Student: Which surface of the CRISPR-associated endoribonuclease Cas2 does this nanobody cover? Here are the sequences, each numbered straight along its chain rather than by an antibody scheme.

Cas2 target: MYLIVVYDVDVSRVNSVRKTLRQFLNWIQNSVFEGELAESDFLELKDRLKKITKGEDSIIFFKFKAKYSFEKIIVGKDKSPVDNLI

Starting nanobody: QVQLVESGGGLVQAGDSLRLSCAASGRTFSIYVMAWFRQAPGKEREFVAAIIWNVDVAYYADSVRGRFTISKDNAKNTVNLRMNSLKSEDTAIYYCAAVASETVTVVDSPSAFDYWGQGTQVTVSS

Predicted starting complex, target first:
């Protein structure tokens, strides 16, 4: 499956969330990761993220059943304190 | 509640361009993703393109890659689909769709979308 993950996580936990996401997916821009995963890897990713986040954190998964071409990285306005992720 | 209204469809010749628009009204601040689907006669609705509202990331079906461009206008709460180099196989009813507030969304599945426009016909003659 193809995934896009968008997150809004407290600054105290954001580095752990990004480190976890980098093990499975590719960074696109602030608060956004993407990539292809097997269902078992997606379930593992969800489980790991649940263990390091709290109720006030937001992680949203956009799933695609088919693999689609990624045409261009579009950089939007940054609302994350991790703007200097690179 | 979100209401979606498409416009810009029509009859064109192969190789022409069209620009579709989808205006959103109501509780638009809760929209996660807006997408275009299309349905040709006798076929199921198929994914065309999507934009993730908050982060300006776009995705395209392979059949339209390089020809279609999805964009948004934040001031008007509008999503646009610029369709270049149209082919007869692009003939369909084009639907705008939106999803609000879910932790997991299957973006290329019509059943995942809560809000739909009425559709706009695009006909490409050879």
């Amino acid at each position: 499956m193809y995934l896009i993950v968008v997150y809004d996580v407290d600054v105290s936990r954001v580095n752990s969330v990004r480190k976890t996401l980098r093990q499975f997916l590719n960074w696109i821009q602030n608060s956004v990761f993407e990539g292809e995963l097997a269902e078992s890897d997606f379930l593992e990713l969800k489980d790991r993220l649940k263990k390091i986040t709290k109720g006030e954190d937001s992680i949203i998964f956009f799933k695609f059943k088919a693999k689609y071409s990624f045409e261009k990285i579009i950089v939007g306005k940054d609302k994350s304190p991790v703007d200097n992720l690179i | 509640q979100v209401q979606l209204v498409e416009s810009g469809g029509g009859l064109v010749q192969a190789g022409d361009s069209l620009r579709l628009s989808c205006a959103a009204s109501g509780r638009t601040f809760s929209i996660y993703v807006m997408a275009w689907f299309r349905q040709a006669p006798g076929k199921e609705r198929e994914f065309v393109a999507a934009i993730i509202w908050n982060v300006d990331v776009a995705y395209y079906a392979d059949s339209v890659r390089g020809r279609f461009t999805i964009s948004k206008d934040n001031a008007k709460n509008t999503v646009n689909l610029r369709m270049n180099s149209l082919k007869s196989e692009d003939t369909a009813i084009y639907y705008c769709a939106a999803v609000a507030s879910e932790t997991v969304t299957v973006v290329d599945s019509p059943s995942a979308f809560d809000y739909w426009g009425q559709g706009t016909q695009v006909t490409v003659s050879s």

Tutor: The site consists mostly of beta strands and neighboring loops, with a little helix, and mixes hydrophobic side chains with polar and charged ones. All the structures and outcomes we discuss are computed predictions, and none comes from a measurement. Each candidate is made from the working design, meaning the best so far, and compared with it. We begin with the starting nanobody, which has no reliable placement on Cas2 and so no contacts to compare against.

Student: What does Tyr59Gly do in the nanobody's CDR2?

Tutor: Predicted binding is essentially unchanged. The mutation removes the whole aromatic side chain, and the remaining glycine only grazes target Ser69 and Phe70. The working design keeps its tyrosine.

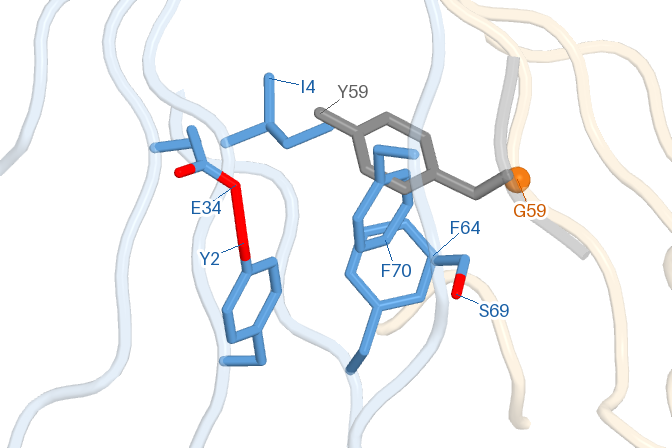
Tyr59Gly, with the old side chain in gray, the new residue in orange, and target residues including Ile4, Phe64, Ser69 and Phe70 in blue. Throughout, dashed lines are the polar contacts of just the one model drawn; only those that persist from model to model count as bonds in the text.

Student: What about Tyr59Asp, together with Val33Thr in CDR1?

Tutor: That pair is predicted to destabilize the complex, and it is dropped. Both positions become more polar, and one gains a charge. With the nanobody's placement uncertain before and after, contacts cannot tell us which mutation matters.

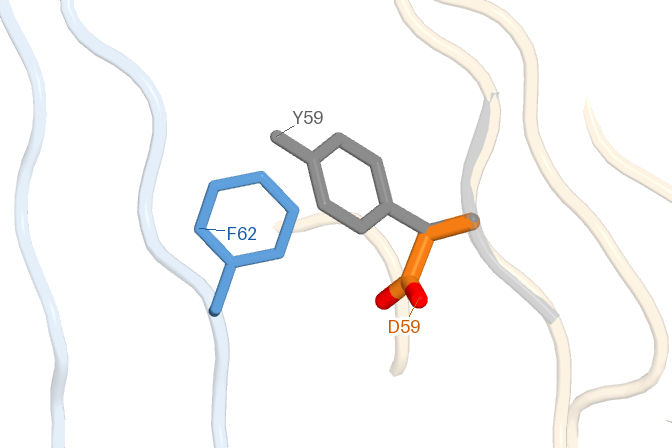
Tyr59Asp with target Phe62, the earlier binder overlaid on the new pose.

Student: How does Ile52Trp in CDR2 fare with Asp108Gln in CDR3?

Tutor: Predicted binding is reduced, so neither is kept. Tryptophan adds considerable bulk, while glutamine swaps a negative charge for a longer, neutral amide. This candidate has no dependable pose either, which leaves the cause open.

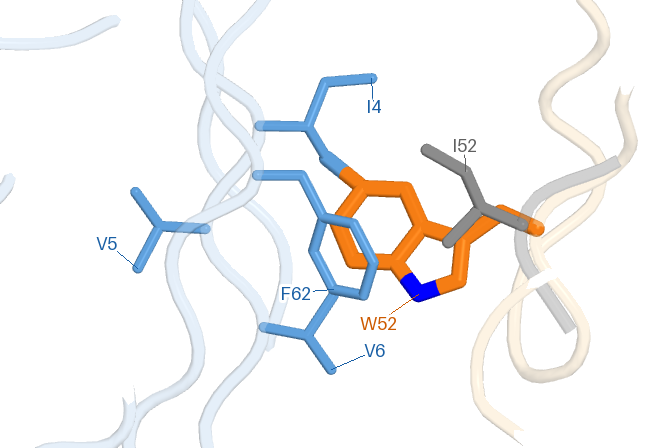
Ile52Trp with target Ile4, Val5, Val6 and Phe62, the earlier binder overlaid on the new pose.

Student: And Asp108Tyr on its own?

Tutor: It is also predicted to destabilize the complex, and Asp108 stays. There are no trustworthy contacts to inspect, but a single mutation lets us assign the effect. It suggests that a short acidic side chain suits this position better than a large ring.

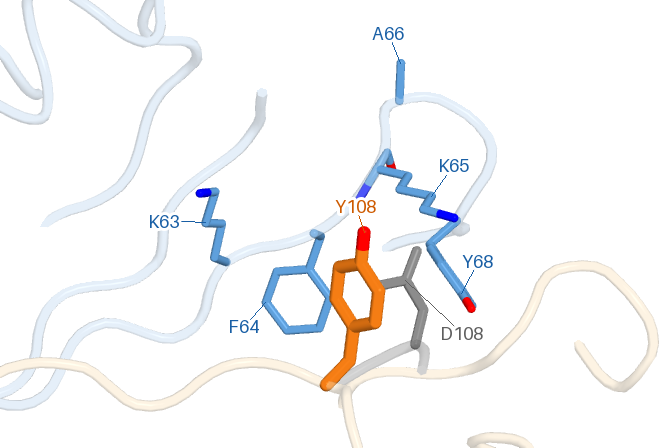
Asp108Tyr with target Lys63, Phe64, Lys65, Ala66 and Tyr68.

Student: What happens with Asp56Glu in CDR2?

Tutor: Predicted binding stays about level. Glutamate keeps the charge and reaches one carbon farther, and it rests against target Val75. That contact brings no evident advantage, so the mutation is not adopted.

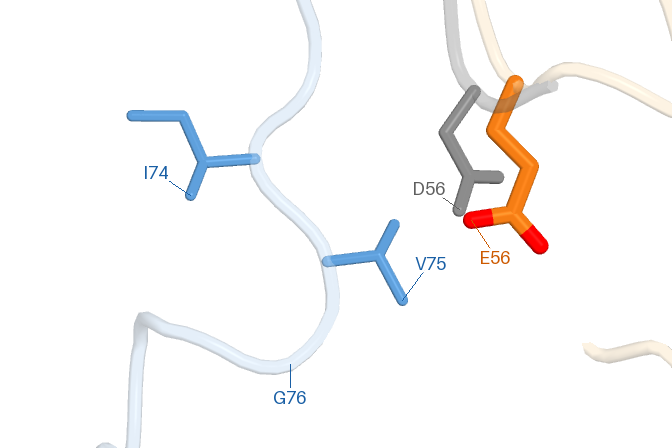
Asp56Glu with target Ile74, Val75 and Gly76.

Student: How about Glu102Phe in CDR3?

Tutor: Again, predicted binding is much the same. Trading an acid for a hydrophobic ring is a large chemical change, yet the nanobody still finds no settled position on Cas2. The starting sequence remains the working design.

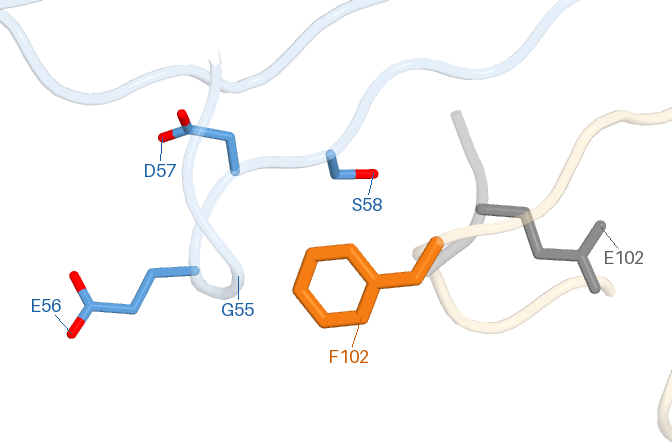
Glu102Phe with target Gly55, Glu56, Asp57 and Ser58, the earlier binder overlaid on the new pose.

Student: Suppose Tyr59Leu is combined with Ser109Trp in CDR3?

Tutor: This candidate leaves predicted binding roughly unchanged. Leu59 lies against target Ile4, Phe62 and Phe70, while Trp109 meets target Phe62 and Phe64. These are chemically reasonable hydrophobic pairings, but plausible contacts alone do not guarantee a gain. Neither mutation goes forward.

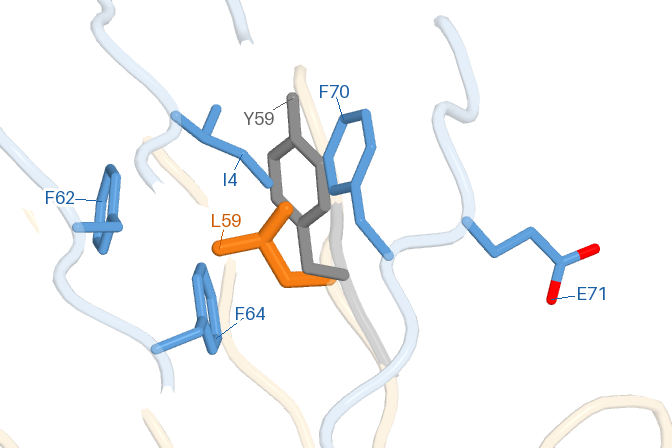
Tyr59Leu with target Ile4, Phe62, Phe64 and Phe70, the earlier binder overlaid on the new pose.

Student: What does Val106Trp do in CDR3?

Tutor: It makes no appreciable difference to predicted binding. The indole touches target Met1, Lys63, Phe64 and Lys65. A broad ring can lie along the carbon chains of lysines, but here it shows no advantage, and the valine stays.

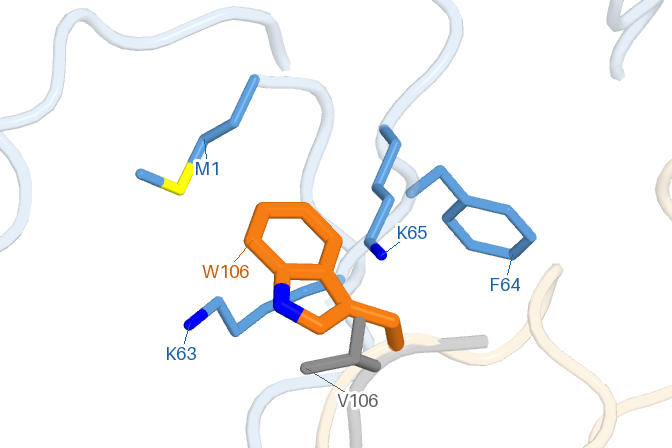
Val106Trp with target Met1, Lys63, Phe64 and Lys65.

Student: And Asp56Ser in CDR2 with Val107Arg in CDR3?

Tutor: Predicted binding is reduced, and the pair is set aside. Removing an acid and adding arginine makes the nanobody more positive, which might sit poorly with the lysines at this site. That is only an inference, because the pose is too uncertain to supply contacts.

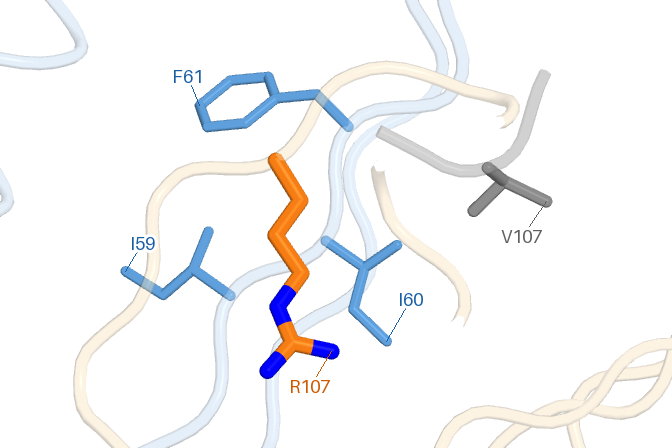
Val107Arg with target Ile59, Ile60 and Phe61, the earlier binder overlaid on the new pose.

Student: What about Tyr32Gln in CDR1 with Ser109Asp in CDR3?

Tutor: Predicted binding is improved, and this candidate becomes the working design. Where the start has no clear placement, Gln32 now rests on target Ile60 and Phe62, and Asp109 lies against target Lys65 and forms a salt bridge with it. Pairing opposite charges may help locate CDR3, and the slimmer glutamine may fit more easily than tyrosine. The mutations arrive together, so neither earns the credit alone.

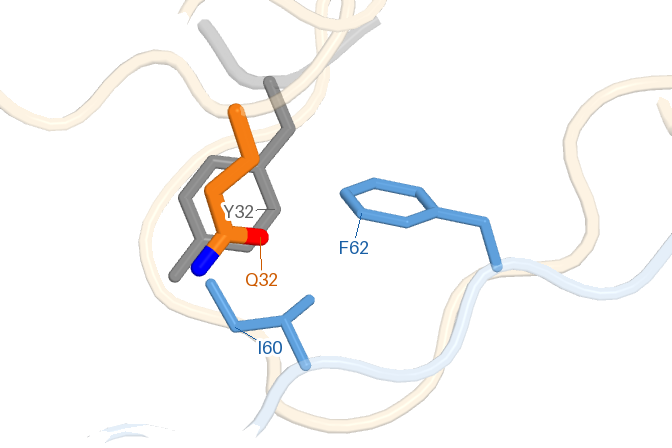
Tyr32Gln with target Ile60 and Phe62.

Student: From there, what does Thr105Ile do in CDR3?

Tutor: It is predicted to stabilize the complex. Thr105 already makes backbone hydrogen bonds to the backbone of target Phe61 and Lys63, as neighboring beta strands do. Isoleucine preserves those and adds contact with target Phe62. Both residues are beta-branched and suit an extended chain, so the likely benefit is a nonpolar surface beside the aromatic ring with the pairing intact. Elsewhere, binder Ile52 gains contact with target Val6, while binder Ala58 leaves target Ile73. Ile105 joins the working design.

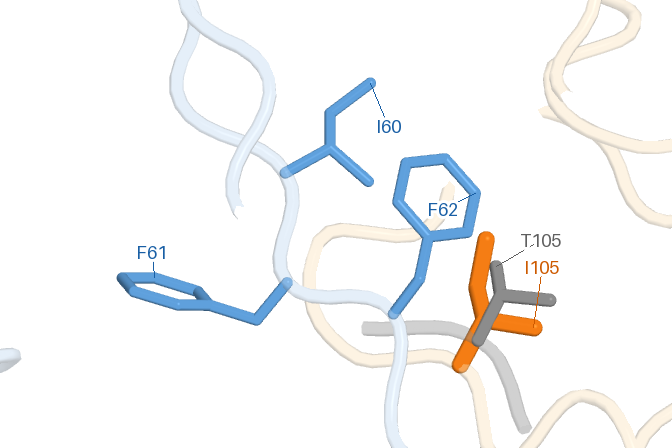
Thr105Ile with target Ile60, Phe61 and Phe62.

Student: How do Tyr59Trp and Ile105Phe fare together?

Tutor: Predicted binding is sharply reduced. Tyr59 sits among target Ile4, Phe64, Tyr68 and Phe70, and tryptophan keeps all of these except Tyr68. Phe105 retains the backbone bonds and the contact with target Phe62. Binder Ala58 even regains target Ile73, and binder Arg65 touches and hydrogen bonds to target Ser69.

Those changes hardly explain so large a drop. The bigger rings may fit less comfortably, but their effects cannot be separated. The working design keeps Tyr59 and Ile105.

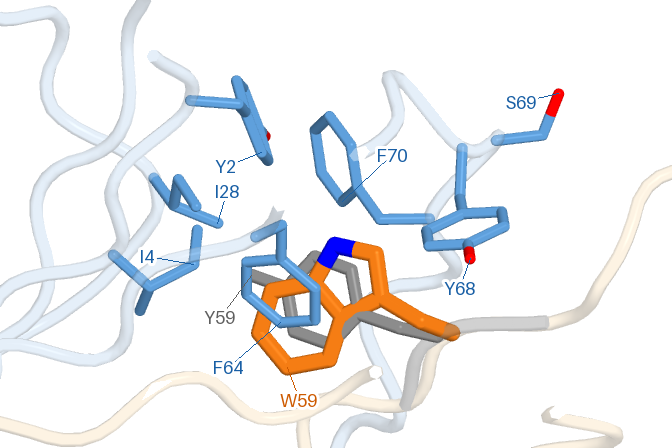
Tyr59Trp with target residues including Ile4, Phe64, Tyr68 and Phe70.

Student: What happens with Asp108Pro?

Tutor: It is predicted to destabilize the complex severely. Asp108 nestles against target Phe64, Lys65 and Tyr68, hydrogen bonding to Tyr68 and to the backbone of target Lys65 and Ala66. With proline, the nanobody takes a different pose, and this residue merely brushes target Lys63.

Proline has no carboxylate to accept hydrogen bonds, and it also constrains the backbone. Since the tyrosine and glutamine candidates lose ground too, the latter alongside another mutation, I infer that aspartate's size and charge suit this target loop. Asp108 is retained.

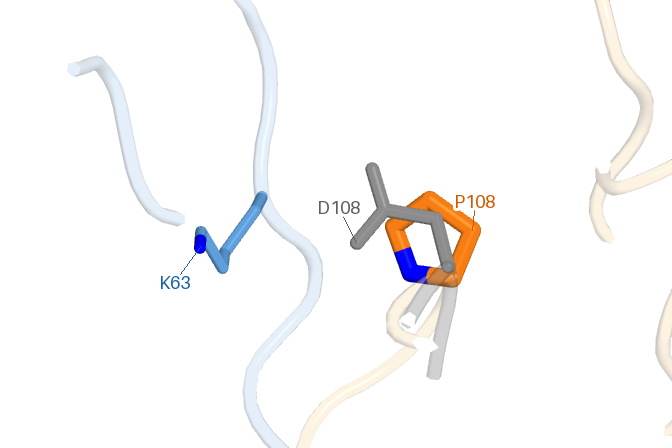
Asp108Pro with target Lys63, the earlier binder overlaid on the new pose.

Student: And Val57Leu in CDR2 with Glu102Ser in CDR3?

Tutor: Together they improve predicted binding, and both enter the working design. Val57 touches target Ile28 and Phe70, whereas leucine touches only Phe70. Position 102 just skims target Ile60 before and after, and binder Ile52 loses its contact with target Val6. The contacts therefore do not account for the gain. Leucine's shape might suit the ring better, or a small serine might be easier to accommodate at the margin, but neither idea is isolated here.

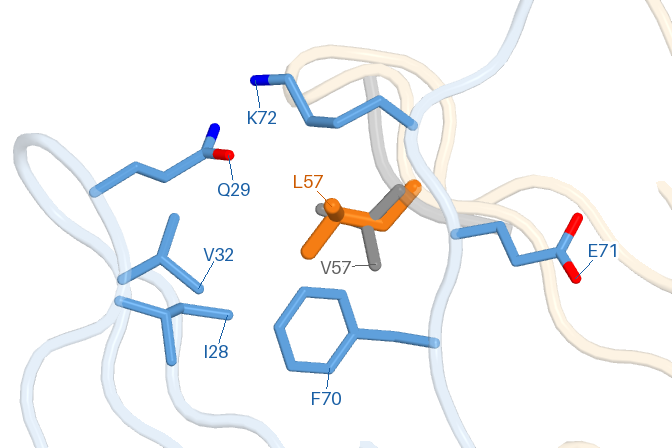
Val57Leu with target residues including Ile28, Gln29, Val32 and Phe70.

Student: What about Val55Ile in CDR2 with Val106Asp in CDR3?

Tutor: Predicted binding is reduced. Ile55 keeps valine's contacts with target Val6 and Val32 but loses its backbone hydrogen bond to target Gln29. Val106 lies against target Lys63 and Lys65, while aspartate keeps only Lys63, forming a salt bridge there.

Nearby, binder Asp109 loses both its contact and its salt bridge with target Lys65, and binder Asp108 loses its bond to the backbone of target Ala66. The new charge pair may come at the expense of an existing network, although either mutation could be responsible. Both valines stay.

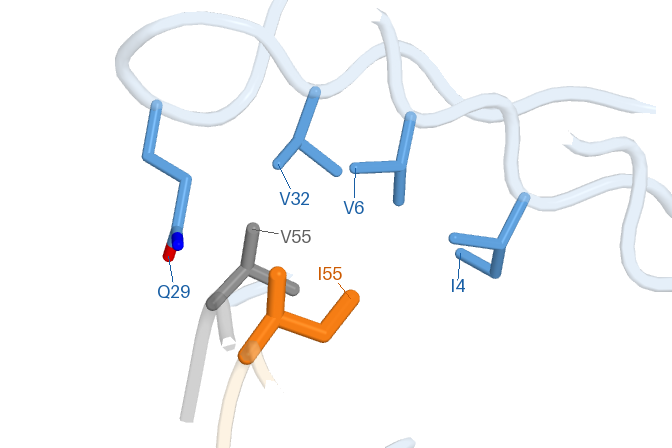
Val55Ile with target Ile4, Val6, Gln29 and Val32.

Student: How does Asn54Ser in CDR2 do with Phe113Tyr in CDR3?

Tutor: Predicted binding is effectively unchanged. Neither original residue has a consistent contact with Cas2. Ser54 only just reaches target Val6, and Tyr113 still has no regular partner, which may be why these mild swaps matter so little. Neither is carried forward.

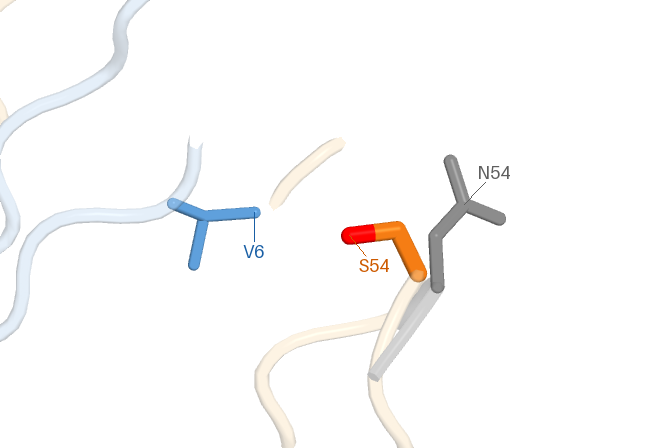
Asn54Ser with target Val6.

Student: And Ala100Val combined with Asp108Pro, both in CDR3?

Tutor: That candidate is predicted to destabilize the complex greatly, and it is discarded. Ala100 has no lasting target contact, whereas Asp108 holds its hydrogen bonds to target Lys65, Ala66 and Tyr68. After the mutations, the nanobody can no longer be placed reliably. Proline alone already causes a large predicted loss, so it is the likely cause, and valine does not rescue it.

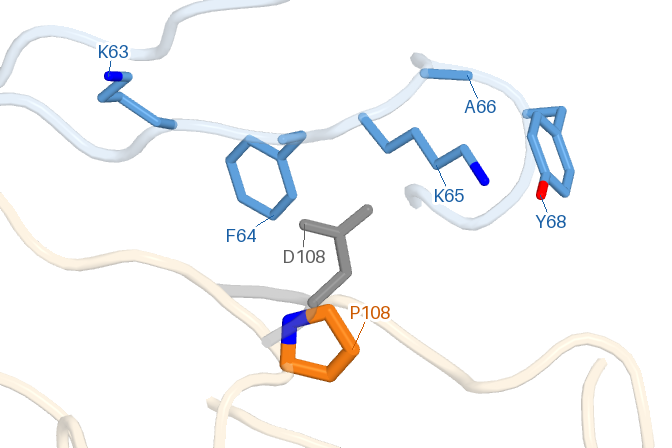
Asp108Pro with target Lys63, Phe64, Lys65, Ala66 and Tyr68.

Student: Which design comes out best overall?

Tutor: The one carrying Tyr32Gln, Val57Leu, Glu102Ser, Thr105Ile and Ser109Asp. Its predicted binding is greatly improved over the start, although confidence in the modelled interface is only moderate.

Final nanobody: QVQLVESGGGLVQAGDSLRLSCAASGRTFSIQVMAWFRQAPGKEREFVAAIIWNVDLAYYADSVRGRFTISKDNAKNTVNLRMNSLKSEDTAIYYCAAVASSTVIVVDDPSAFDYWGQGTQVTVSS

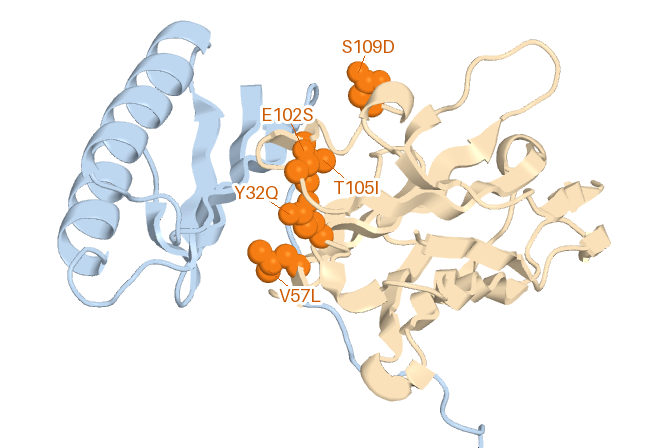
The whole final complex, with Cas2 in pale blue, the nanobody in pale orange, and side chains that differ from the start as orange spheres.

Student: So what does this target want from a binder?

Tutor: The predictions favor backbone pairing supported by well-fitted hydrophobic side chains. In CDR3, binder Thr103, Ile105 and Val107 pair with the backbone at target Phe61 and Lys63, and position 105 does best with isoleucine against target Phe62. In CDR2, binder Asp56 and Ala58 pair with the backbone of target Ile73 and Glu71. Binder Val55 covers target Val6 and Val32, binder Leu57 meets target Phe70, and the ring of binder Tyr59 sits among target Ile4, Phe64, Tyr68 and Phe70.

They also favor precisely placed polar groups. Binder Asp108 hydrogen bonds to the target loop, binder Asp109 pairs with target Lys65, and the nanobody's framework Arg65 pairs with target Glu71. Support for binder Gln32, Leu57, Ser102 and Asp109 comes only from paired mutations, so their individual worth is less certain.

The predictions argue most clearly against replacing binder Asp108, especially with proline. They also disfavor enlarging positions 59 and 105 together, and the candidates that put a charge at 59, 106 or 107 all lose ground, though each carries a second mutation. The favored binder keeps those positions uncharged and adds nonpolar contact where the existing hydrogen bonds and salt bridges can survive.